Client: The target is a nucleotidyltransferase domain protein from Streptococcus: MVYTIDQIKEKIVPIAKQYDLSKIYLFGSYARGEADEKSDVDIALELEDDSIYFDVYGRLLTIFDGNIDILLVSDLLSPKTNIGKLVKKNFLNDREVIYEKSIS

The starting antibody Fv is: VH: EVQLVQSGAEVKKPGSSVKVSCKASGGTFSNLAFSWVRQAPGQGLEWMGGIVVLYGVANYAQKFQGRVTITADESTSTAYMELSSLRSEDTAVYYCARAKLISMVLIPESWGQGTLVTVSS VL: NFMLTQPHSVSESPGKTVTISCTRSSGSIIGHYLYWYQQRPGSAPTTVIYRYSKRPSGVPDRFSGSIDSSSNSASLTISGLKTEDEADYYCQSSDYTKGVNVFGGGTKLTVL

Consultant: Every structure here is a model, and every effect on binding is predicted from those models rather than measured.

Client: Numbering sequentially along each chain, with target residues unprefixed, the first round makes H:Ser103Ala in the heavy chain and L:Ser28Asp in the light. H:Ser103 hydrogen-bonds to Asp69 and touches Leu71, while L:Ser28 rests against Phe54. What happens?

Consultant: The pair is predicted to weaken binding, so the starting design remains our reference. The Leu71 and Phe54 contacts survive, but the bonds to Asp69 go, as does L:Arg51's bond to the Gly66 backbone. Losing the heavy-chain hydroxyl may matter, as may placing a charge beside Phe54.

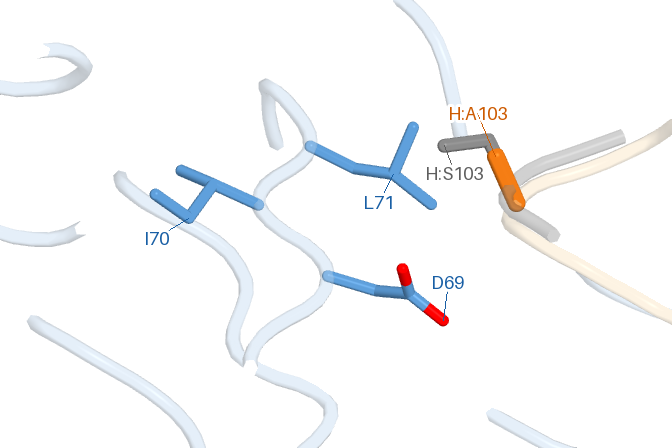
H:Ser103Ala is shown near Asp69, Ile70 and Leu71, with the old side chain gray, the new one orange and target residues blue. Throughout, dashed lines are the polar contacts of just the one model drawn; the text follows the consensus of the predictions, so the two can differ.

Client: What about L:Ser28Asn with L:Thr97Arg? The serine touches Phe54, and the threonine, in CDR-L3, lies against Asp75.

Consultant: This comes out ahead in the prediction and becomes the reference. L:Asn28 keeps the Phe54 contact, L:Arg97 adds a salt bridge to Asp75, and L:Lys54 gains a hydrogen bond to Asn67. Charge pairing could help, but neither substitution is isolated.

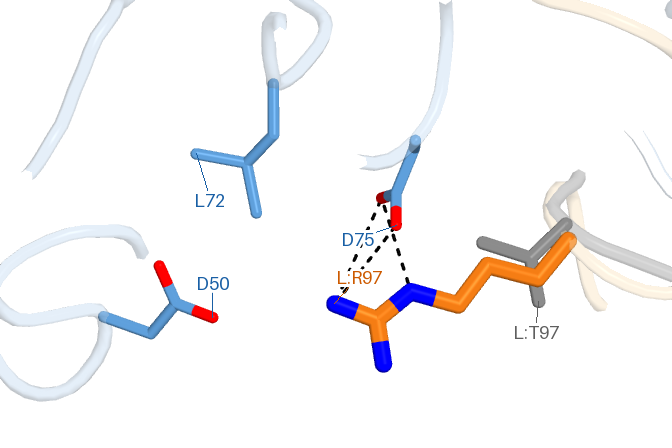
L:Thr97Arg is shown with Asp50, Leu72 and Asp75.

Client: Round three combines L:Tyr52Leu, where the ring meets Leu61, with L:Arg97Tyr, at that salt bridge. How does it fare?

Consultant: It is expected to reduce affinity and is dropped. L:Leu52 hardly reaches Leu61. L:Tyr97 touches Asp75, Ser78 and Lys80 and bonds to the Ser78 backbone, which apparently cannot offset the lost packing and charge pairing.

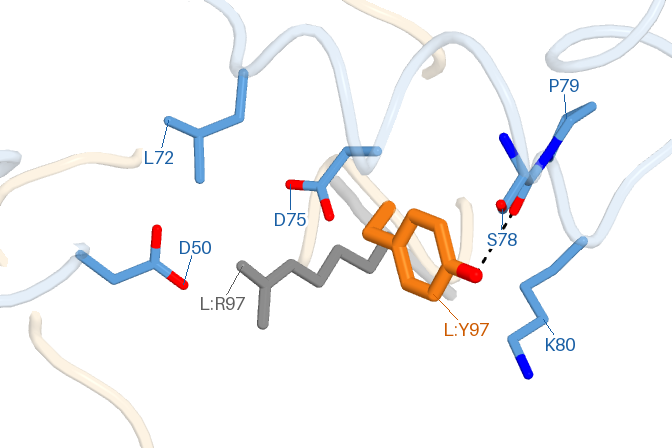
L:Arg97Tyr is shown among Asp75, Ser78, Pro79 and Lys80.

Client: And L:Arg97Tyr with L:Gly31Ser? The arginine pairs with Asp75, and the glycine just grazes Phe54 and Tyr57.

Consultant: That also falls behind the reference in the prediction. L:Ser31 meets Phe54, and L:Tyr97 touches Asp75 without a salt bridge. Meanwhile L:Ile30 loses Tyr57 and L:Tyr52 loses Leu61, suggesting a poorer fit along that helical surface.

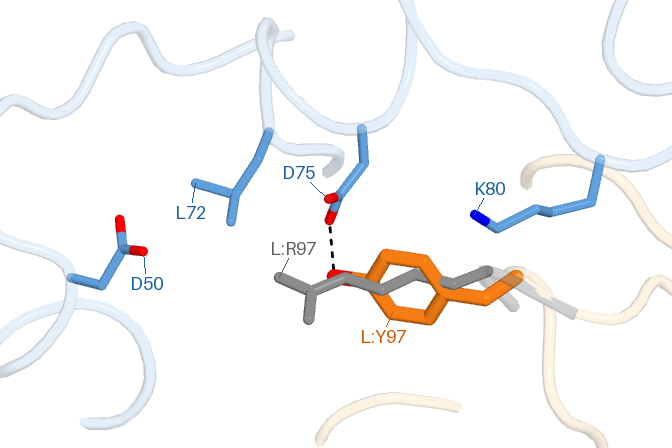
L:Arg97Tyr is shown beside Leu72, Asp75 and Lys80.

Client: Round five makes H:Gly50Tyr and H:Val57Tyr in CDR-H2. The glycine scarcely contacts Ile83, and the valine sits against Asn82, Ile83 and Leu86.

Consultant: Binding is predicted to weaken greatly, and neither is kept. H:Tyr50 reaches Ile83, but H:Tyr57 gives it up, H:Val52 loses Leu86, and H:Asn59 loses its hydrogen bonds to Thr81 and Asn82. Two large rings probably crowd a patch that smaller residues fit closely.

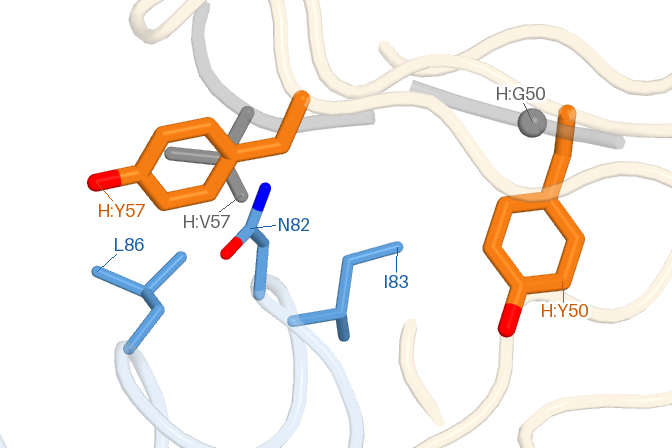
H:Val57Tyr and H:Gly50Tyr are shown with Asn82, Ile83 and Leu86.

Client: Next come H:Ile102Val and L:Ile30Leu. The first isoleucine only brushes Asp69, while the second lies against Phe54 and Tyr57.

Consultant: Together they are expected to enhance affinity, and both enter the reference. H:Val102 remains marginal, and L:Leu30 keeps Tyr57 but leaves Phe54. Leucine's different branching may sit more comfortably there, though the contacts do not explain the gain.

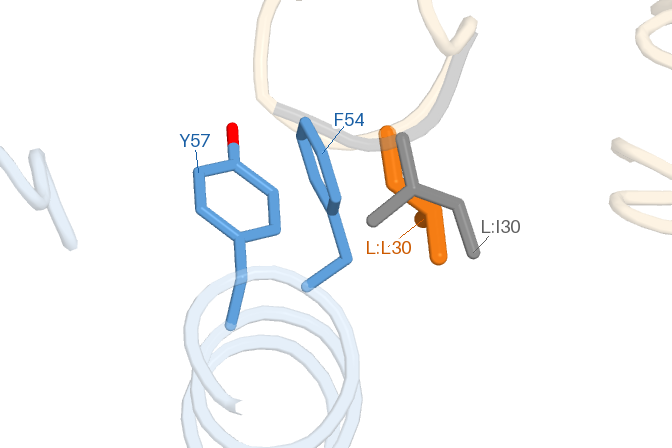
L:Ile30Leu is shown beside Phe54 and Tyr57.

Client: What of H:Tyr55Asp with L:His32Asn? The tyrosine rests on Leu86, and the histidine has minimal contact with Tyr57.

Consultant: They are predicted to strengthen binding and are carried forward. H:Asp55 still touches Leu86, L:Asn32 stays peripheral, and H:Ser103 loses its backbone hydrogen bond to Asp69. Nothing in these contacts accounts for the improvement, but Leu86 seems not to need an aromatic partner.

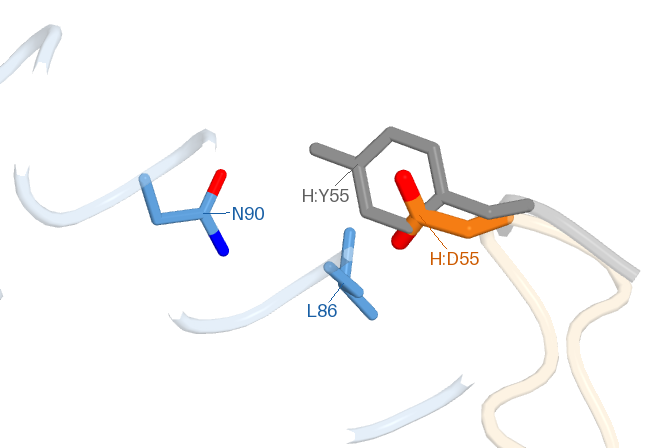
H:Tyr55Asp is shown near Leu86 and Asn90.

Client: Round eight restores two starting residues through H:Val102Ile and L:Arg97Thr. The valine skims Asp69, and the arginine has its salt bridge to Asp75.

Consultant: Predicted affinity is essentially unchanged, so the reference stands. L:Thr97 touches Asp75 without the bridge, and L:Arg51 loses a salt bridge to Asp69. In return, H:Ser103 bonds to Asp69 again and H:Met104 meets Leu71. These shifts may cancel, so L:Arg97 looks dispensable in this setting.

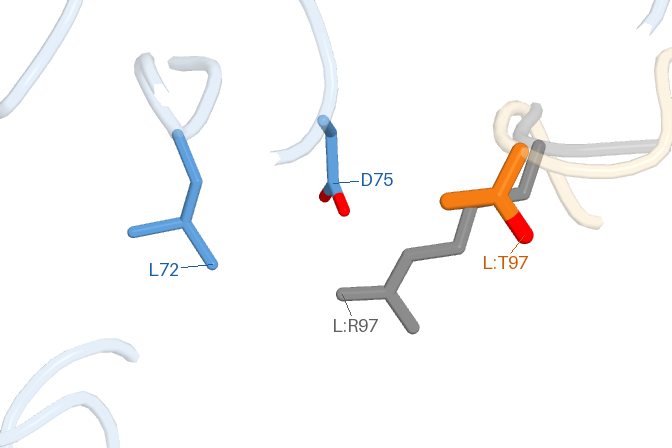
L:Arg97Thr is shown with Leu72 and Asp75.

Client: How about L:Tyr52Phe and L:Tyr96Met? L:Tyr52 contacts Leu61, while L:Tyr96 lies against Leu71 and Asp75 and hydrogen-bonds to the latter.

Consultant: The pair comes out behind in the prediction and is set aside. Both replacements preserve the packing, but methionine loses the bond to Asp75. Although H:Ser103 regains its bonds to Asp69, L:Arg51 loses its bridge there and L:Tyr33 its bond to Gly66. The missing L:Tyr96 hydroxyl is one plausible cause.

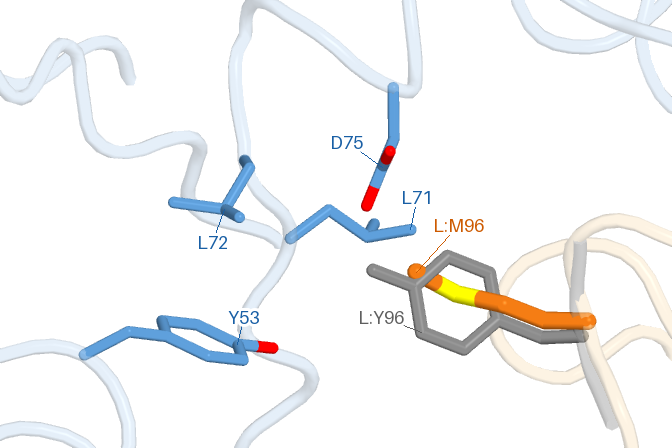
L:Tyr96Met is shown among Tyr53, Leu71, Leu72 and Asp75.

Client: Round ten pairs H:Val102Thr, at the fringe of Asp69, with L:Leu30Ile, where the leucine touches Tyr57.

Consultant: This is expected to reduce affinity, leaving the reference as it is. L:Ile30 reaches both Phe54 and Tyr57, and H:Thr102 stays marginal, but H:Leu106 loses Ile83 and L:Arg51 no longer nestles against Asp40. With round six, this suggests a preference for L:Leu30, although heavy position 102 changes both times.

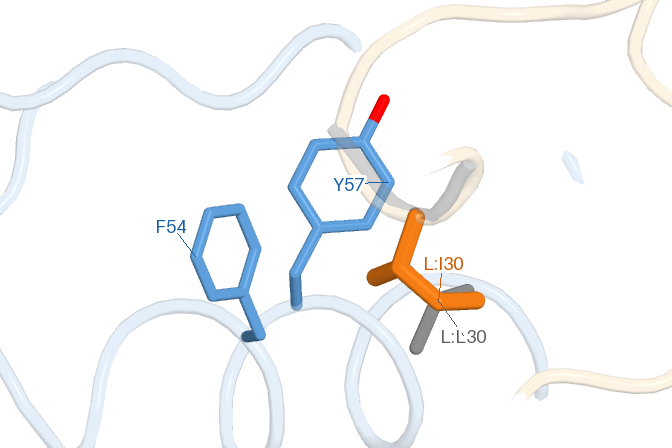
L:Leu30Ile is shown beside Phe54 and Tyr57.

Client: What follows from H:Asp55Ile and H:Ser103Asp? The old residues touch Leu86 and Leu71, respectively.

Consultant: The design comes out far behind in the prediction and is discarded. H:Ile55 spreads across Asn82, Ile83 and Leu86. H:Asp103 leaves Leu71 for Gly28, hydrogen bonds with Ser29 and a salt bridge with Arg32, but lands close to Asp42. Repulsion between those carboxylates may outweigh the added contacts, and L:Lys54 also loses its bridge to Asp65.

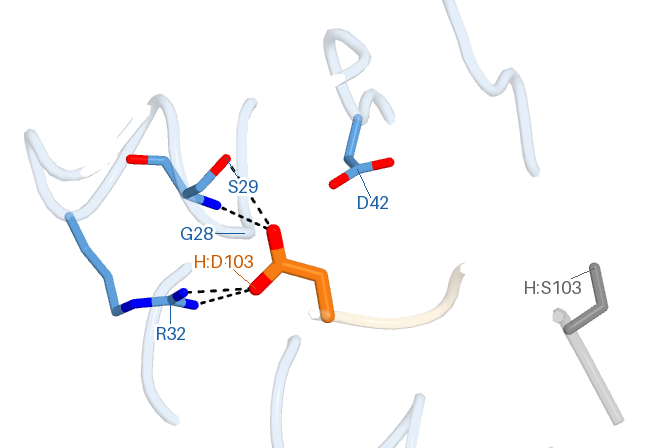
H:Ser103Asp is shown near Gly28, Ser29, Arg32 and Asp42, with the old binder overlaid on the new pose.

Client: Then there are H:Met104Val and L:Gly31Val. The CDR-H3 methionine reaches Leu76, Gly84 and Val87, while the glycine lightly brushes Tyr53, Phe54 and Tyr57.

Consultant: These are predicted to weaken binding, so neither stays. L:Val31 contacts all three rings, but L:Leu30 loses Tyr57. H:Val104 no longer reaches Leu76, and H:Ser103 slips off Leu71. Valine may be too short to replace methionine, and bulky enough to displace a neighbor when it replaces glycine.

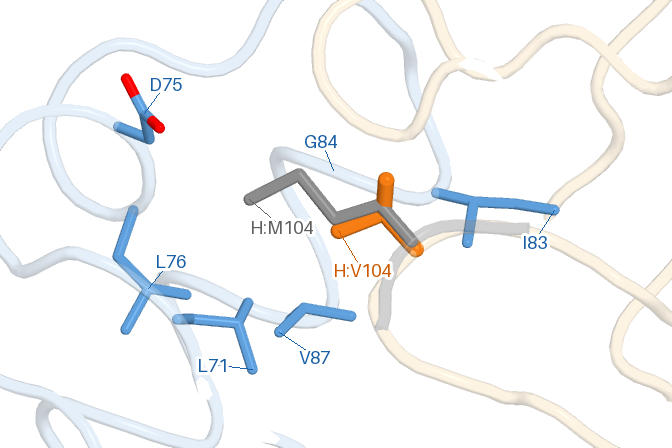
H:Met104Val is shown among Leu71, Leu76, Ile83, Gly84 and Val87.

Client: Round thirteen makes L:Leu30Val and L:Gly31Lys in CDR-L1, changing the leucine on Tyr57 and the glycine that skirts those same rings.

Consultant: They are expected to reduce affinity sharply, and the reference holds. L:Val30 touches Phe54 instead of Tyr57, while L:Lys31 meets Tyr53 and forms a salt bridge with Asp50. L:Tyr33 loses its Gly66 bond and L:Arg51 its Asp69 bridge, though H:Ser103 bonds to Asp69 again. Accommodating the pair probably unsettles the light chain's fit.

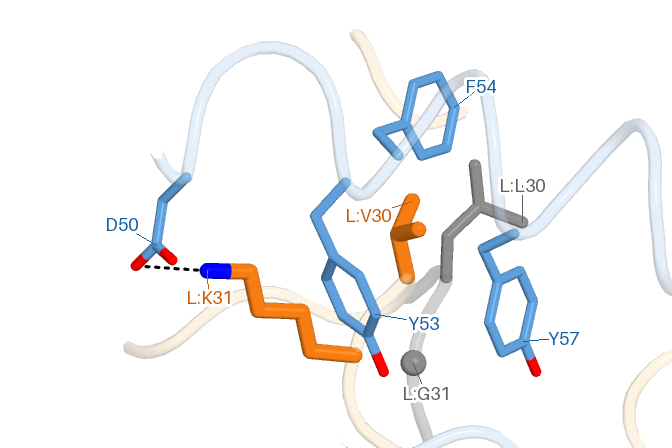
L:Gly31Lys and L:Leu30Val are shown with Asp50, Tyr53, Phe54 and Tyr57.

Client: And H:Asn59Val with L:Arg97Glu? The asparagine touches Thr81 and Ile83 and bonds to the Ile83 backbone, while the arginine pairs with Asp75.

Consultant: The prediction puts this behind the reference, so it is dropped. H:Val59 retains only its packing against Ile83. L:Glu97 forms a salt bridge with Lys80 but sits near the negative Asp75, and H:Met104 and L:Tyr96 each lose some hydrophobic contact. Both the missing hydrogen bond and the repulsion could contribute.

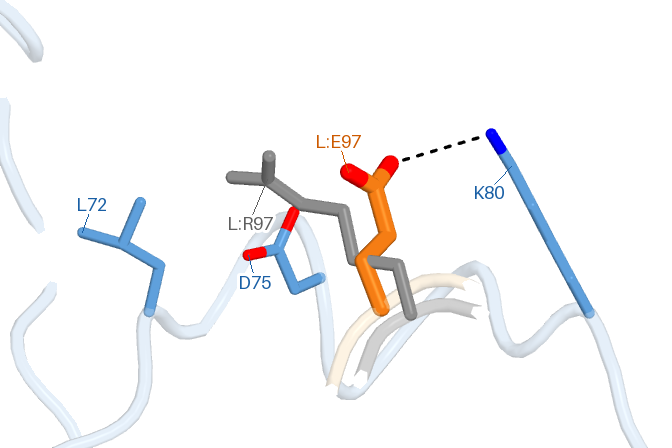
L:Arg97Glu is shown near Leu72, Asp75 and Lys80.

Client: What about L:Tyr33Ala with L:Arg97Thr? The tyrosine lies on Leu61 and bonds to the backbone of Gly66 and Ile68, and the arginine bridges to Asp75.

Consultant: Predicted binding stays about level, and the reference is retained. L:Ala33 merely grazes Tyr57, and the bridges from L:Arg97 to Asp75 and L:Arg51 to Asp69 disappear. However, L:Tyr52 picks up Tyr57 and H:Ser103 regains its Asp69 bonds, which may compensate. Even a well-connected residue can be replaceable.

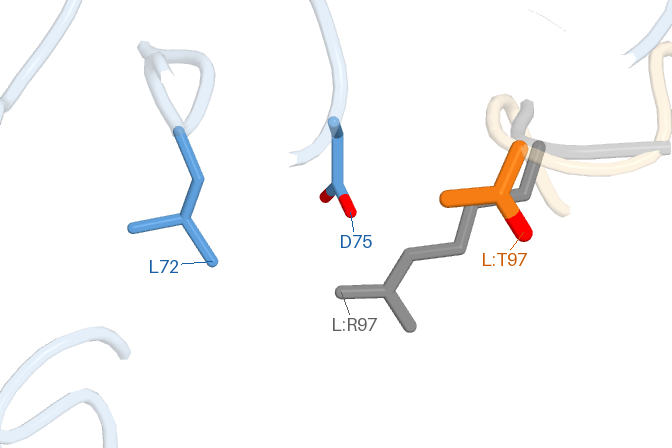
L:Arg97Thr is shown beside Leu72 and Asp75.

Client: Which design is best overall?

Consultant: The reference from round seven, which is predicted to bind far more strongly than the start and has a confidently modelled interface. It carries H:Tyr55Asp, H:Ile102Val, L:Ser28Asn, L:Ile30Leu, L:His32Asn and L:Thr97Arg.

Its sequence is: VH: EVQLVQSGAEVKKPGSSVKVSCKASGGTFSNLAFSWVRQAPGQGLEWMGGIVVLDGVANYAQKFQGRVTITADESTSTAYMELSSLRSEDTAVYYCARAKLVSMVLIPESWGQGTLVTVSS VL: NFMLTQPHSVSESPGKTVTISCTRSSGNILGNYLYWYQQRPGSAPTTVIYRYSKRPSGVPDRFSGSIDSSSNSASLTISGLKTEDEADYYCQSSDYRKGVNVFGGGTKLTVL

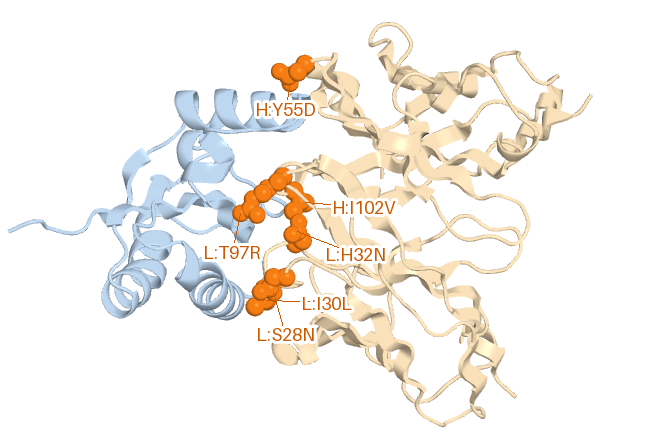
The whole final complex is shown with the target pale blue, the binder pale orange and side chains that differ from the start as orange spheres.

Client: So what does this target want from a binder?

Consultant: The substitutions come in pairs, so preferences at single positions are inferences. Around Leu76 and the helical stretch from Asn82 to Val87, the predictions favor a long hydrophobic side chain at H:Met104, compact residues at H:Gly50 and H:Val57, and a hydrogen-bonding amide at H:Asn59. Beside Phe54 and Tyr57, they favor L:Leu30 next to the tiny L:Gly31.

The acidic patches seem to suit hydrogen-bond donors and positive charges: H:Ser103 near Asp69, L:Tyr96 at Asp75, and the unvaried L:Arg51, L:Lys54 and H:Lys100 among Asp40, Asp65 and Asp69. L:Arg97 fits that pattern, though threonine appears tolerated there.

The predictions argue against paired bulky rings near Ile83, larger residues replacing L:Gly31, and carboxylates close to Asp42 or Asp75. They favor preserving the surrounding fit over adding a salt bridge or extra contact at its expense.